Scientist: A helical tyrosine, lying near an exposed strand edge, marks this site on our target, a BolA family transcriptional regulator. The target sequence is: MSKTGEKRQGDPGADPGAELRRRLEAALRPCRLEVLDEGHLHLGHAAAGRGHYRVRIVAEAFRGLPPLERHRRVYAAAGDLLPGRIHALAVEARSPEEA

The binder is a nanobody, numbered sequentially along its chain, and it starts as: QVQLVESGGGLVQAGGSLRLSCAASGRIVLIETMGWYRQAPGKQRELVAAIKSDGSTEYGDFVKGRFTISRGNAKNTVYLQMNSLSVEDTAVYYCAALITEPDPRDPDNLVLKIYWGQGTQVTVSS

Predicted starting complex, target first:
Amino acid sequence: MSKTGEKRQGDPGADPGAELRRRLEAALRPCRLEVLDEGHLHLGHAAAGRGHYRVRIVAEAFRGLPPLERHRRVYAAAGDLLPGRIHALAVEARSPEEA
Amino acid sequence: QVQLVESGGGLVQAGGSLRLSCAASGRIVLIETMGWYRQAPGKQRELVAAIKSDGSTEYGDFVKGRFTISRGNAKNTVYLQMNSLSVEDTAVYYCAALITEPDPRDPDNLVLKIYWGQGTQVTVSS
Repeated sequence: MSKTGEKRQGDPGADPGAELRRRLEAALRPCRLEVLDEGHLHLGHAAAGRGHYRVRIVAEAFRGLPPLERHRRVYAAAGDLLPGRIHALAVEARSPEEA
Repeated sequence: QVQLVESGGGLVQAGGSLRLSCAASGRIVLIETMGWYRQAPGKQRELVAAIKSDGSTEYGDFVKGRFTISRGNAKNTVYLQMNSLSVEDTAVYYCAALITEPDPRDPDNLVLKIYWGQGTQVTVSS
């Protein structure tokens, strides 16, 4: 707890999943949001286990949008987390009536 | 799936130039960013150059204006023009691309994923 401030890295060094959740909540105001760490599903590579996430998100903002446009909104909200801290981001984006 | 294929590496004298190319193929919905990283023996992999879908570019600090990334006529291809090469540029150069593809678990969903090429050796001799 008391490592805050000195050797503590900033927000990007702490937990990319938590930061991704904050950004998605702010940008898209979802009804439901899950940010899942899927690193264990991608073993066998040099960067195995790092930066692989799945987002399950339900938001009114997706109503009437095709899948690519929903995806790009999630990507835009993630900002500089890709490709620096997040290497794969699977997106399941639905409107409330689809959930 | 998606594959990245590099070409254009080789041996060149200091002060010389090389042009690398990289082509992406496979099931691609969109290429968000494409570019190059390099790794010399005993060093960490580092960004050389990247170009985003909107045309904006980023370069590693060591490039100092010597390299230029550009997109080919086919949007799945990028080039790296490397000028004024020095021995310190000797490394394996890897193409990398941040690609949107269909989710294999549910094709109605999309996945954003980074892909790497096999690497191409650049050797600069004095």

Colleague: Every structure and change in binding we discuss is a computational prediction, not an experimental observation.

Scientist: Take E32R+L112N. Binder Glu32, in CDR1, forms a salt bridge with target Arg72 and touches Tyr75. Binder Leu112, in CDR3, rests against target Tyr75 and Leu82 and pairs its backbone with Leu89. What happens?

Colleague: The variant is predicted to bind more weakly, with no reliable pose. Facing one arginine with another and making a hydrophobic contact polar could both hurt, but their effects can't be separated.

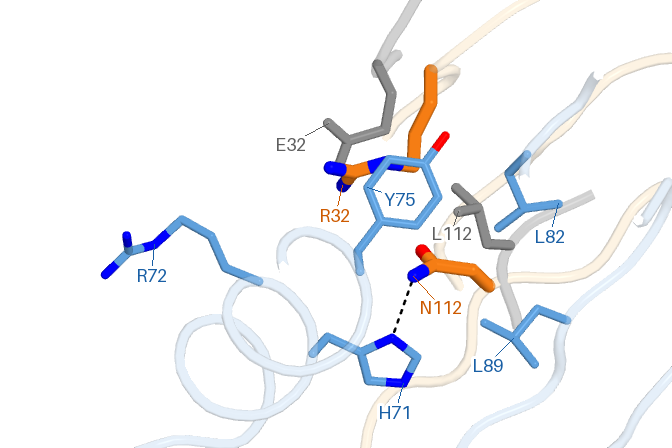
E32R+L112N is shown near target Arg72, Tyr75 and Leu82, with old side chains gray, new ones orange and target residues blue. The close-ups each come from a single predicted structure, whose polar contacts are dashed; the discussion ignores those that don't recur across predictions.

Scientist: What about T100Q? Binder Thr100, in CDR3, touches target His71 and hydrogen-bonds to it.

Colleague: Predicted affinity falls, and the binder's placement is uncertain. Glutamine's longer polar side chain may fit poorly against this helix.

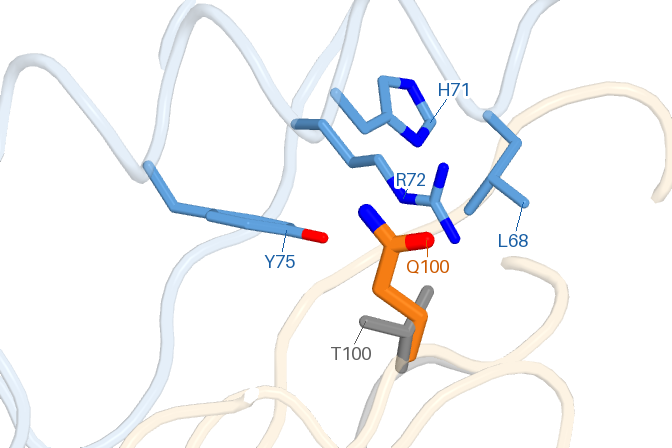
T100Q is shown with target Leu68, His71, Arg72 and Tyr75.

Scientist: And L112F+K113S? Binder Leu112 lies against target Tyr75 and Leu82, and its neighbor Lys113 against target Ala88.

Colleague: The pair is predicted to be tolerated, without gain, so the starting design stays. The pose shifts: Phe112 meets target Pro67 and His71 and pairs with Val91, while Ser113 meets target Ala90. Binder Thr100 loses His71. The loop seems to slide along the target strand into a comparable arrangement.

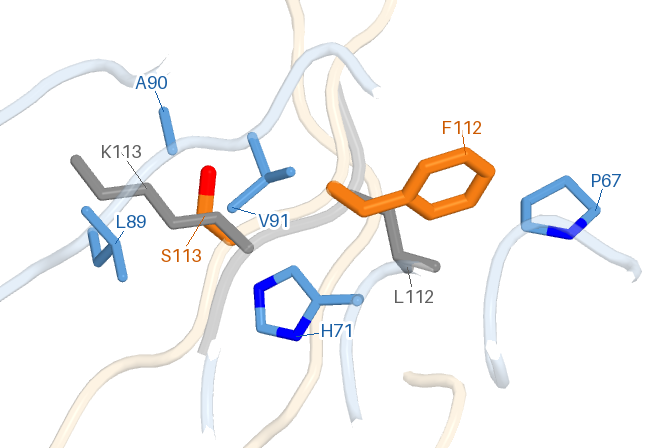
L112F+K113S is shown near target Pro67, His71, Ala90 and Val91, with the old binder laid onto the new pose.

Scientist: What does E32I do to the binder, where glutamate contacts target Arg72 and Tyr75?

Colleague: It is expected to reduce affinity, and no dependable pose emerges. Like arginine earlier, isoleucine cannot keep the salt bridge, which suggests the negative charge matters.

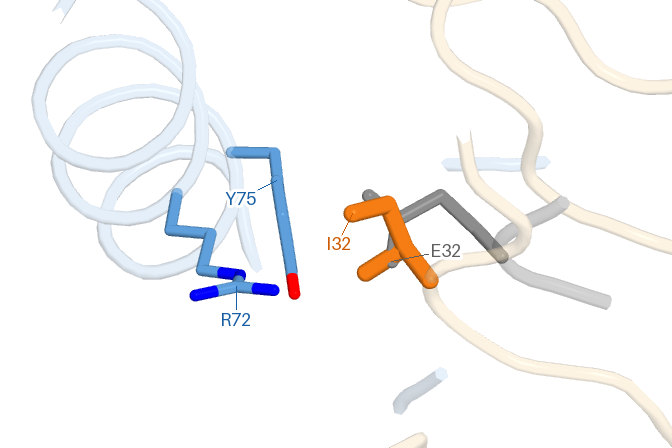
E32I is shown beside target Arg72 and Tyr75.

Scientist: Binder Asp103, in CDR3, forms a salt bridge with Arg54 on a target strand. How does D103Y fare?

Colleague: It is predicted to be damaging. The new contacts are too uncertain to describe, but losing the charge pair is a plausible cause.

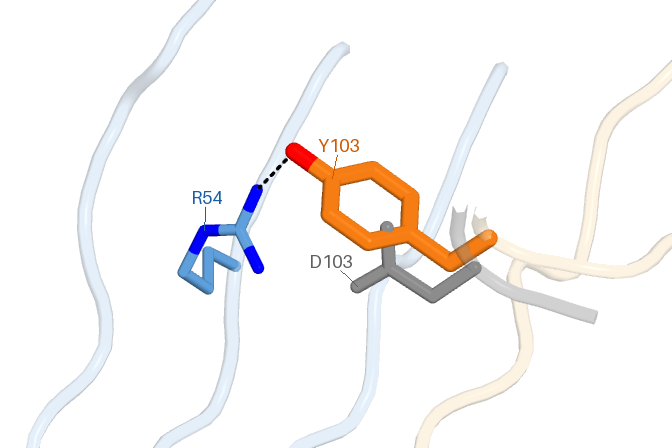
D103Y is shown beside target Arg54.

Scientist: Binder Leu110, also in CDR3, sits against target Pro67, Leu68 and His71, its backbone paired with Val91. What about L110F?

Colleague: This variant is predicted to bind far more tightly and becomes the running best. Phe110 keeps the same partners and backbone pairing, so the contacts alone don't explain the gain. The broader ring may cover that helical surface more completely.

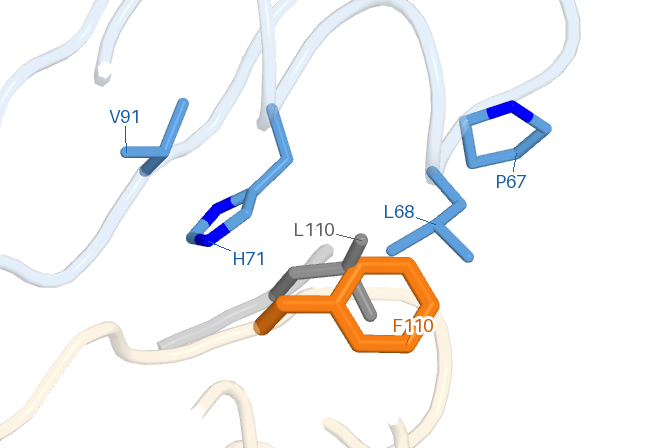
L110F is shown with target Pro67, Leu68, His71 and Val91.

Scientist: On that background, what does D108W do? Binder Asp108 only grazes target Pro67.

Colleague: Predicted affinity falls. Tryptophan also just brushes Pro67, so its bulk adds no real interface, and the contacts leave the loss unexplained.

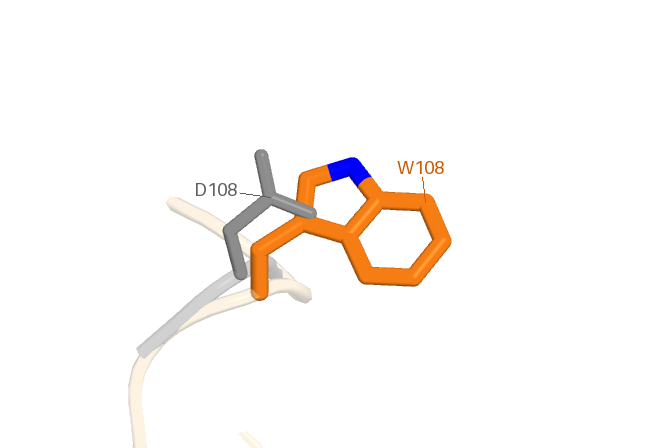
D108W is shown with no target residue close enough to draw.

Scientist: Consider T100I+K113T. Binder Thr100 hydrogen-bonds to target His71, and Lys113 touches target Ala88.

Colleague: Together they are predicted to be advantageous, and both join Phe110 in the running best. Ile100 nestles against target Leu68, Arg72 and Tyr75, and Thr113 against His87 and Ala88. Target His71 now hydrogen-bonds to binder Asn109 and the Phe110 backbone, while target Tyr75 loses contact with binder Glu32, Thr33 and Leu98. Isoleucine may suit the helix's nonpolar surface, but neither mutation can take sole credit.

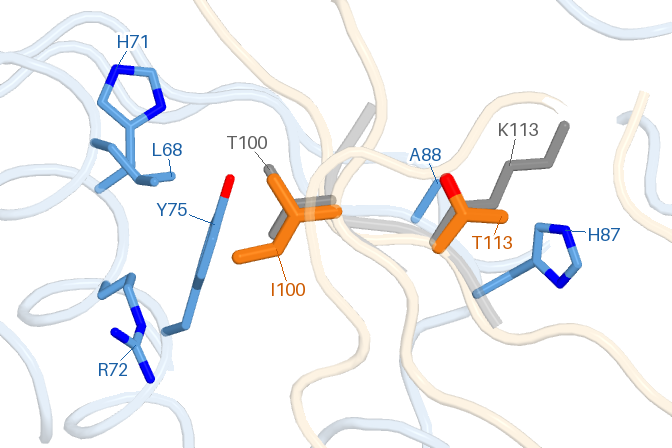
T100I+K113T is shown with target Leu68, His71, Arg72, Tyr75, His87 and Ala88.

Scientist: What about R105D+I114N, both in CDR3? Binder Arg105 forms a salt bridge with target Glu38 but lies near the like-charged Arg54. Binder Ile114 touches target Pro83 and His87, pairing with the latter's backbone.

Colleague: Predicted affinity is about unchanged, so neither is kept. Asp105 has no stable target contact. Asn114 preserves the old contacts and adds hydrogen bonding from its backbone to His87, and binder Leu98 reaches target Pro83. A loss and a gain may be cancelling.

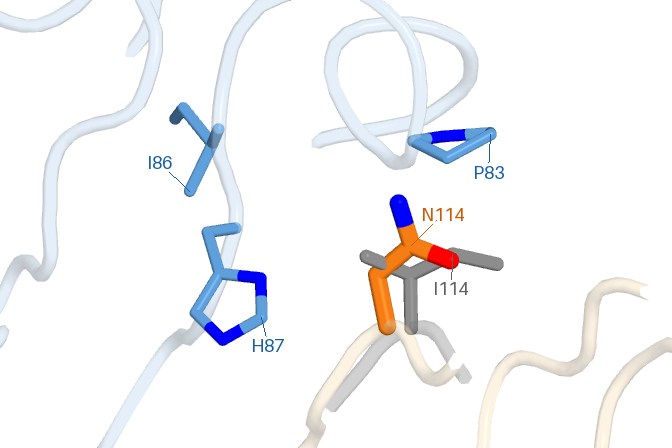
I114N is shown with target Pro83, Ile86 and His87.

Scientist: And R105D alone, replacing the binder arginine that pairs with target Glu38?

Colleague: Predicted affinity falls sharply. Asp105 hardly reaches target Arg54, and binder Thr113 loses target His87. The Glu38 bridge seems to outweigh any repulsion from Arg54, and the comparison suggests that Asn114 compensates in the paired variant.

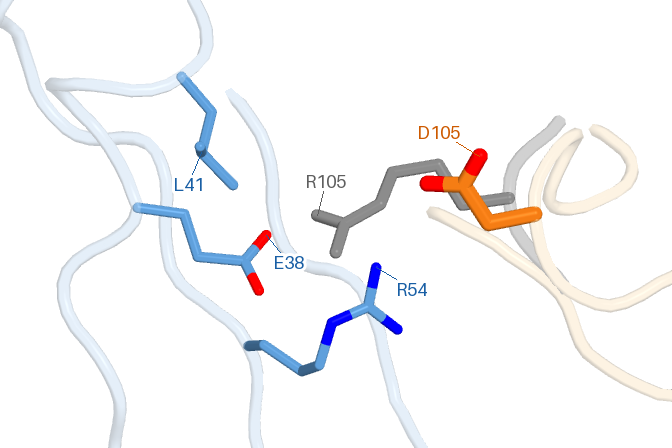
R105D is shown with target Glu38, Leu41 and Arg54.

Scientist: What does I114E do, where the binder's isoleucine lies against target Pro83 and His87?

Colleague: It is expected to enhance affinity and enters the running best. Glu114 keeps those contacts and the backbone pairing, adding hydrogen bonds to target His87 and the Gly84 backbone. Binder Tyr37 gains target Ser2 and binder Leu98 gains Pro83, though Thr113 loses His87. This target loop probably rewards a side chain that both packs and accepts hydrogen bonds.

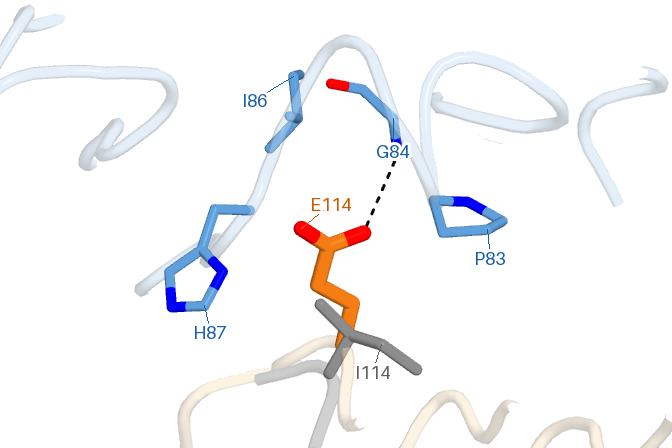
I114E is shown with target Pro83, Gly84, Ile86 and His87.

Scientist: Binder Leu98, early in CDR3, now touches target Leu82 and Pro83. How does L98M fare?

Colleague: It is predicted to bind more weakly. Methionine touches the same residues, so the contacts offer no explanation. Perhaps the branched, less flexible leucine fits better.

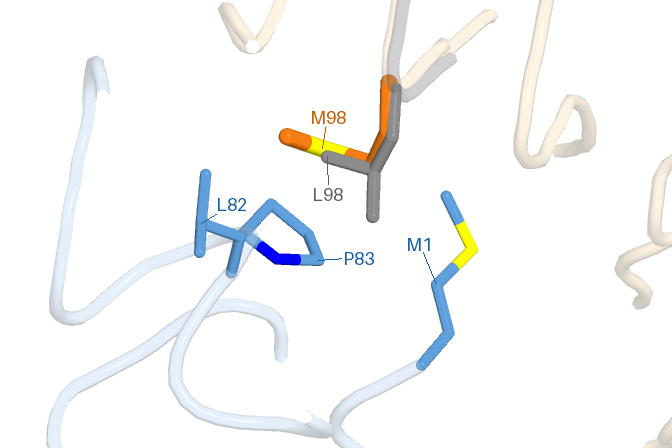
L98M is shown with target Met1, Leu82 and Pro83.

Scientist: And I100R? Binder Ile100 rests against target Leu68, Arg72 and Tyr75.

Colleague: That is predicted to be severely damaging, leaving no trustworthy pose. A positive charge beside Arg72 is probably unfavorable, and the glutamine result also argues against long polar side chains here.

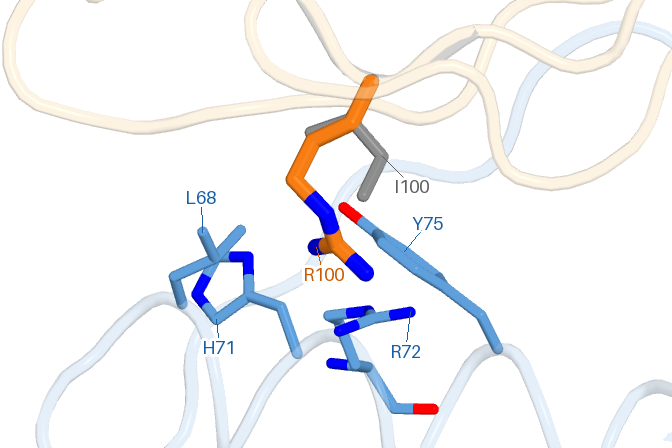
I100R is shown near target Leu68, His71, Arg72 and Tyr75, with the variant laid onto the earlier design's pose.

Scientist: What about R105Y+F110V? Binder Arg105 pairs with target Glu38, and Phe110 covers target Pro67, Leu68 and His71.

Colleague: The pair is expected to reduce affinity. Tyr105 touches target His42 in place of the salt bridge. Val110 only skims target His71, Tyr75 and Ala90, without the Val91 pairing. Binder Val111 and Thr113 gain contacts, but binder Val29 loses target Leu68, and Leu30 and Ile100 lose target Arg72. Both the missing charge and the looser packing could contribute.

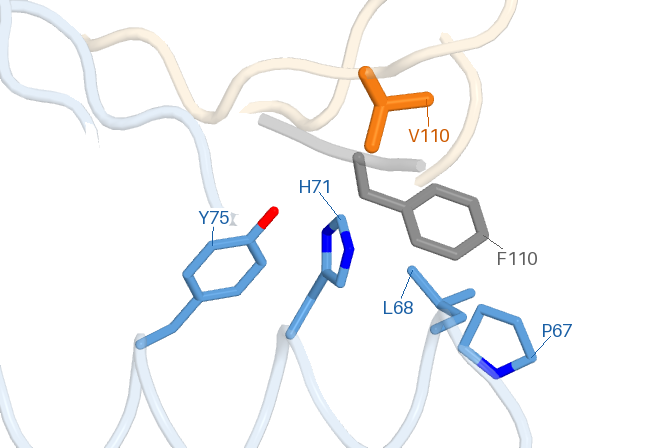
F110V is shown with target Pro67, Leu68, His71 and Tyr75.

Scientist: Binder Leu112 still touches target Tyr75 and Leu82 and pairs with Leu89. What does L112W do?

Colleague: The variant is predicted to bind far more weakly. Trp112 keeps those partners and adds target His71 and Arg72, but the pose shifts. Binder Glu32 and Leu98 regain target Tyr75, while Leu30 loses target Arg72, and Thr33 and Tyr37 lose target Met1. As the phenylalanine variant also shifts, a large ring may not fit here without displacing the binder.

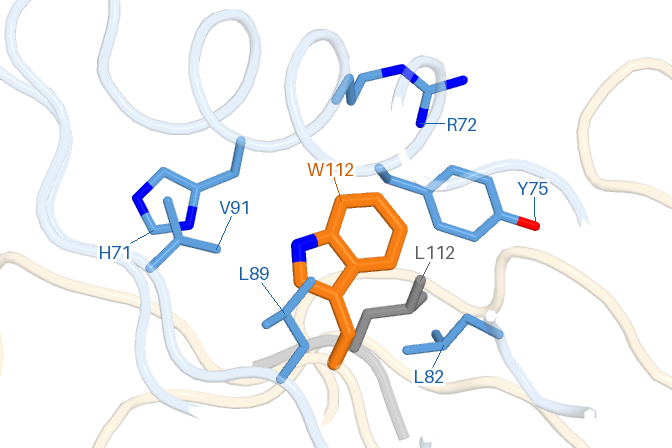
L112W is shown with target His71, Arg72, Tyr75, Leu82 and Leu89.

Scientist: And E114M? Binder Glu114 touches target Pro83 and hydrogen-bonds to Gly84 and His87.

Colleague: Predicted affinity falls. Methionine retains Pro83 and the His87 backbone pairing but loses the side-chain hydrogen bonds, the likely cost. Binder Thr33 and Tyr37 also lose contacts with the target's N-terminus.

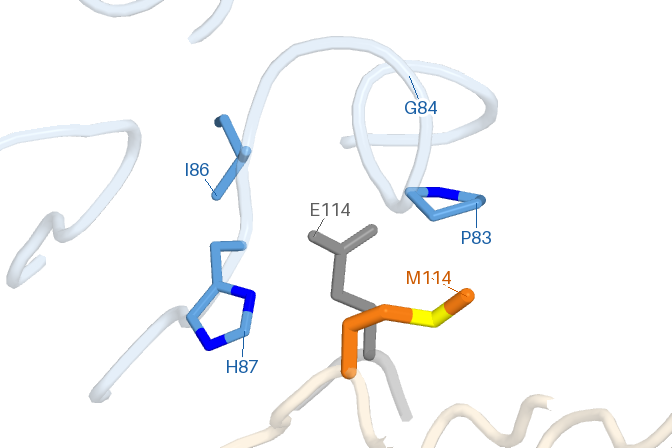
E114M is shown with target Pro83, Gly84, Ile86 and His87.

Scientist: What about F110T, replacing the binder's ring against target Pro67, Leu68 and His71?

Colleague: It is predicted to be tolerated, with no gain, so Phe110 stays. Thr110 keeps the His71 contact and Val91 pairing and hydrogen-bonds to target His71 and Tyr75. The binder backbone from Thr110 to Leu112 also bonds to Tyr75, while binder Asn109 loses its bond to His71. Polar contacts apparently make up for the lost packing.

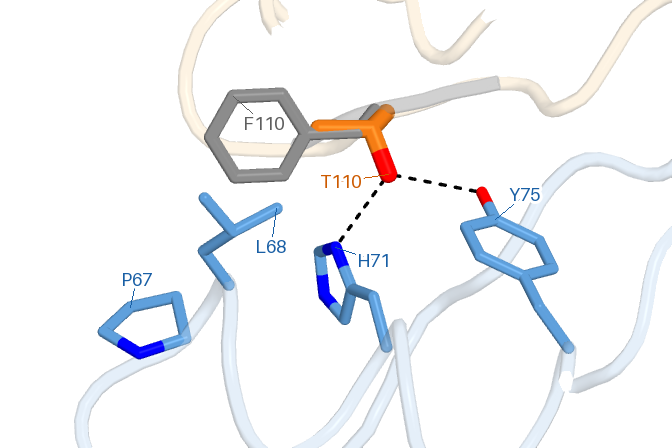
F110T is shown with target Pro67, Leu68, His71 and Tyr75.

Scientist: How does R105I+V111Y fare? Binder Arg105 bridges to target Glu38, and Val111 touches target Ala90.

Colleague: It is expected to reduce affinity greatly. Ile105 finds no lasting partner, and Tyr111 still touches only Ala90. Binder Asp103 loses its bridge to target Arg54 and Asn109 loses target His71, though binder Asp61 gains a bridge to target Lys3. Losing the CDR3 salt bridges is a likely cause, but the tyrosine may share the blame.

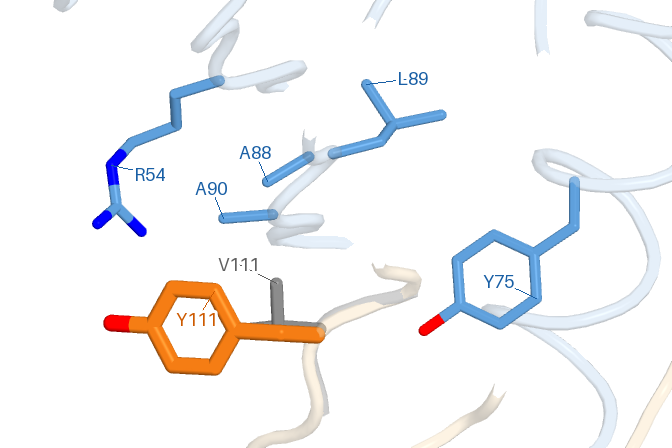
V111Y is shown with target Arg54, Tyr75, Ala88, Leu89 and Ala90.

Scientist: Which design is best overall?

Colleague: The one carrying T100I+L110F+K113T+I114E. It is predicted to bind far more tightly than the start, with a confidently modelled interface. Its sequence is: QVQLVESGGGLVQAGGSLRLSCAASGRIVLIETMGWYRQAPGKQRELVAAIKSDGSTEYGDFVKGRFTISRGNAKNTVYLQMNSLSVEDTAVYYCAALIIEPDPRDPDNFVLTEYWGQGTQVTVSS

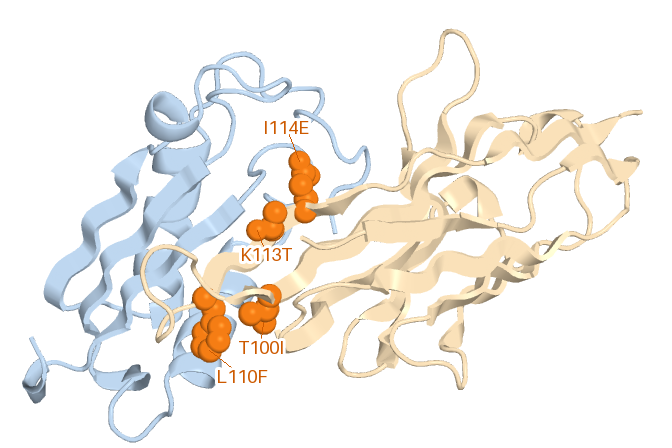
The final complex is shown with the target pale blue, the binder pale orange and side chains that differ from the start as orange spheres.

Scientist: So what does this target want from a binder?

Colleague: The predictions favor a CDR3 running along the target's strand edge, with binder positions 110, 112 and 114 pairing their backbones with target Val91, Leu89 and His87. At 110 they favor phenylalanine against the helix, though a hydrogen-bonding threonine does about as well. They favor leucine at 98 and 112, and at 114 a hydrogen-bond acceptor such as glutamate. A compact hydrophobic residue appears to suit 100, although isoleucine's gain comes jointly with Thr113.

They also favor keeping binder Glu32, Asp103 and Arg105 opposite target Arg72, Arg54 and Glu38, respectively. They argue against breaking those charge pairs, against long polar side chains at 100, against methionine at 98 or 114, and against tryptophan at 108 or 112.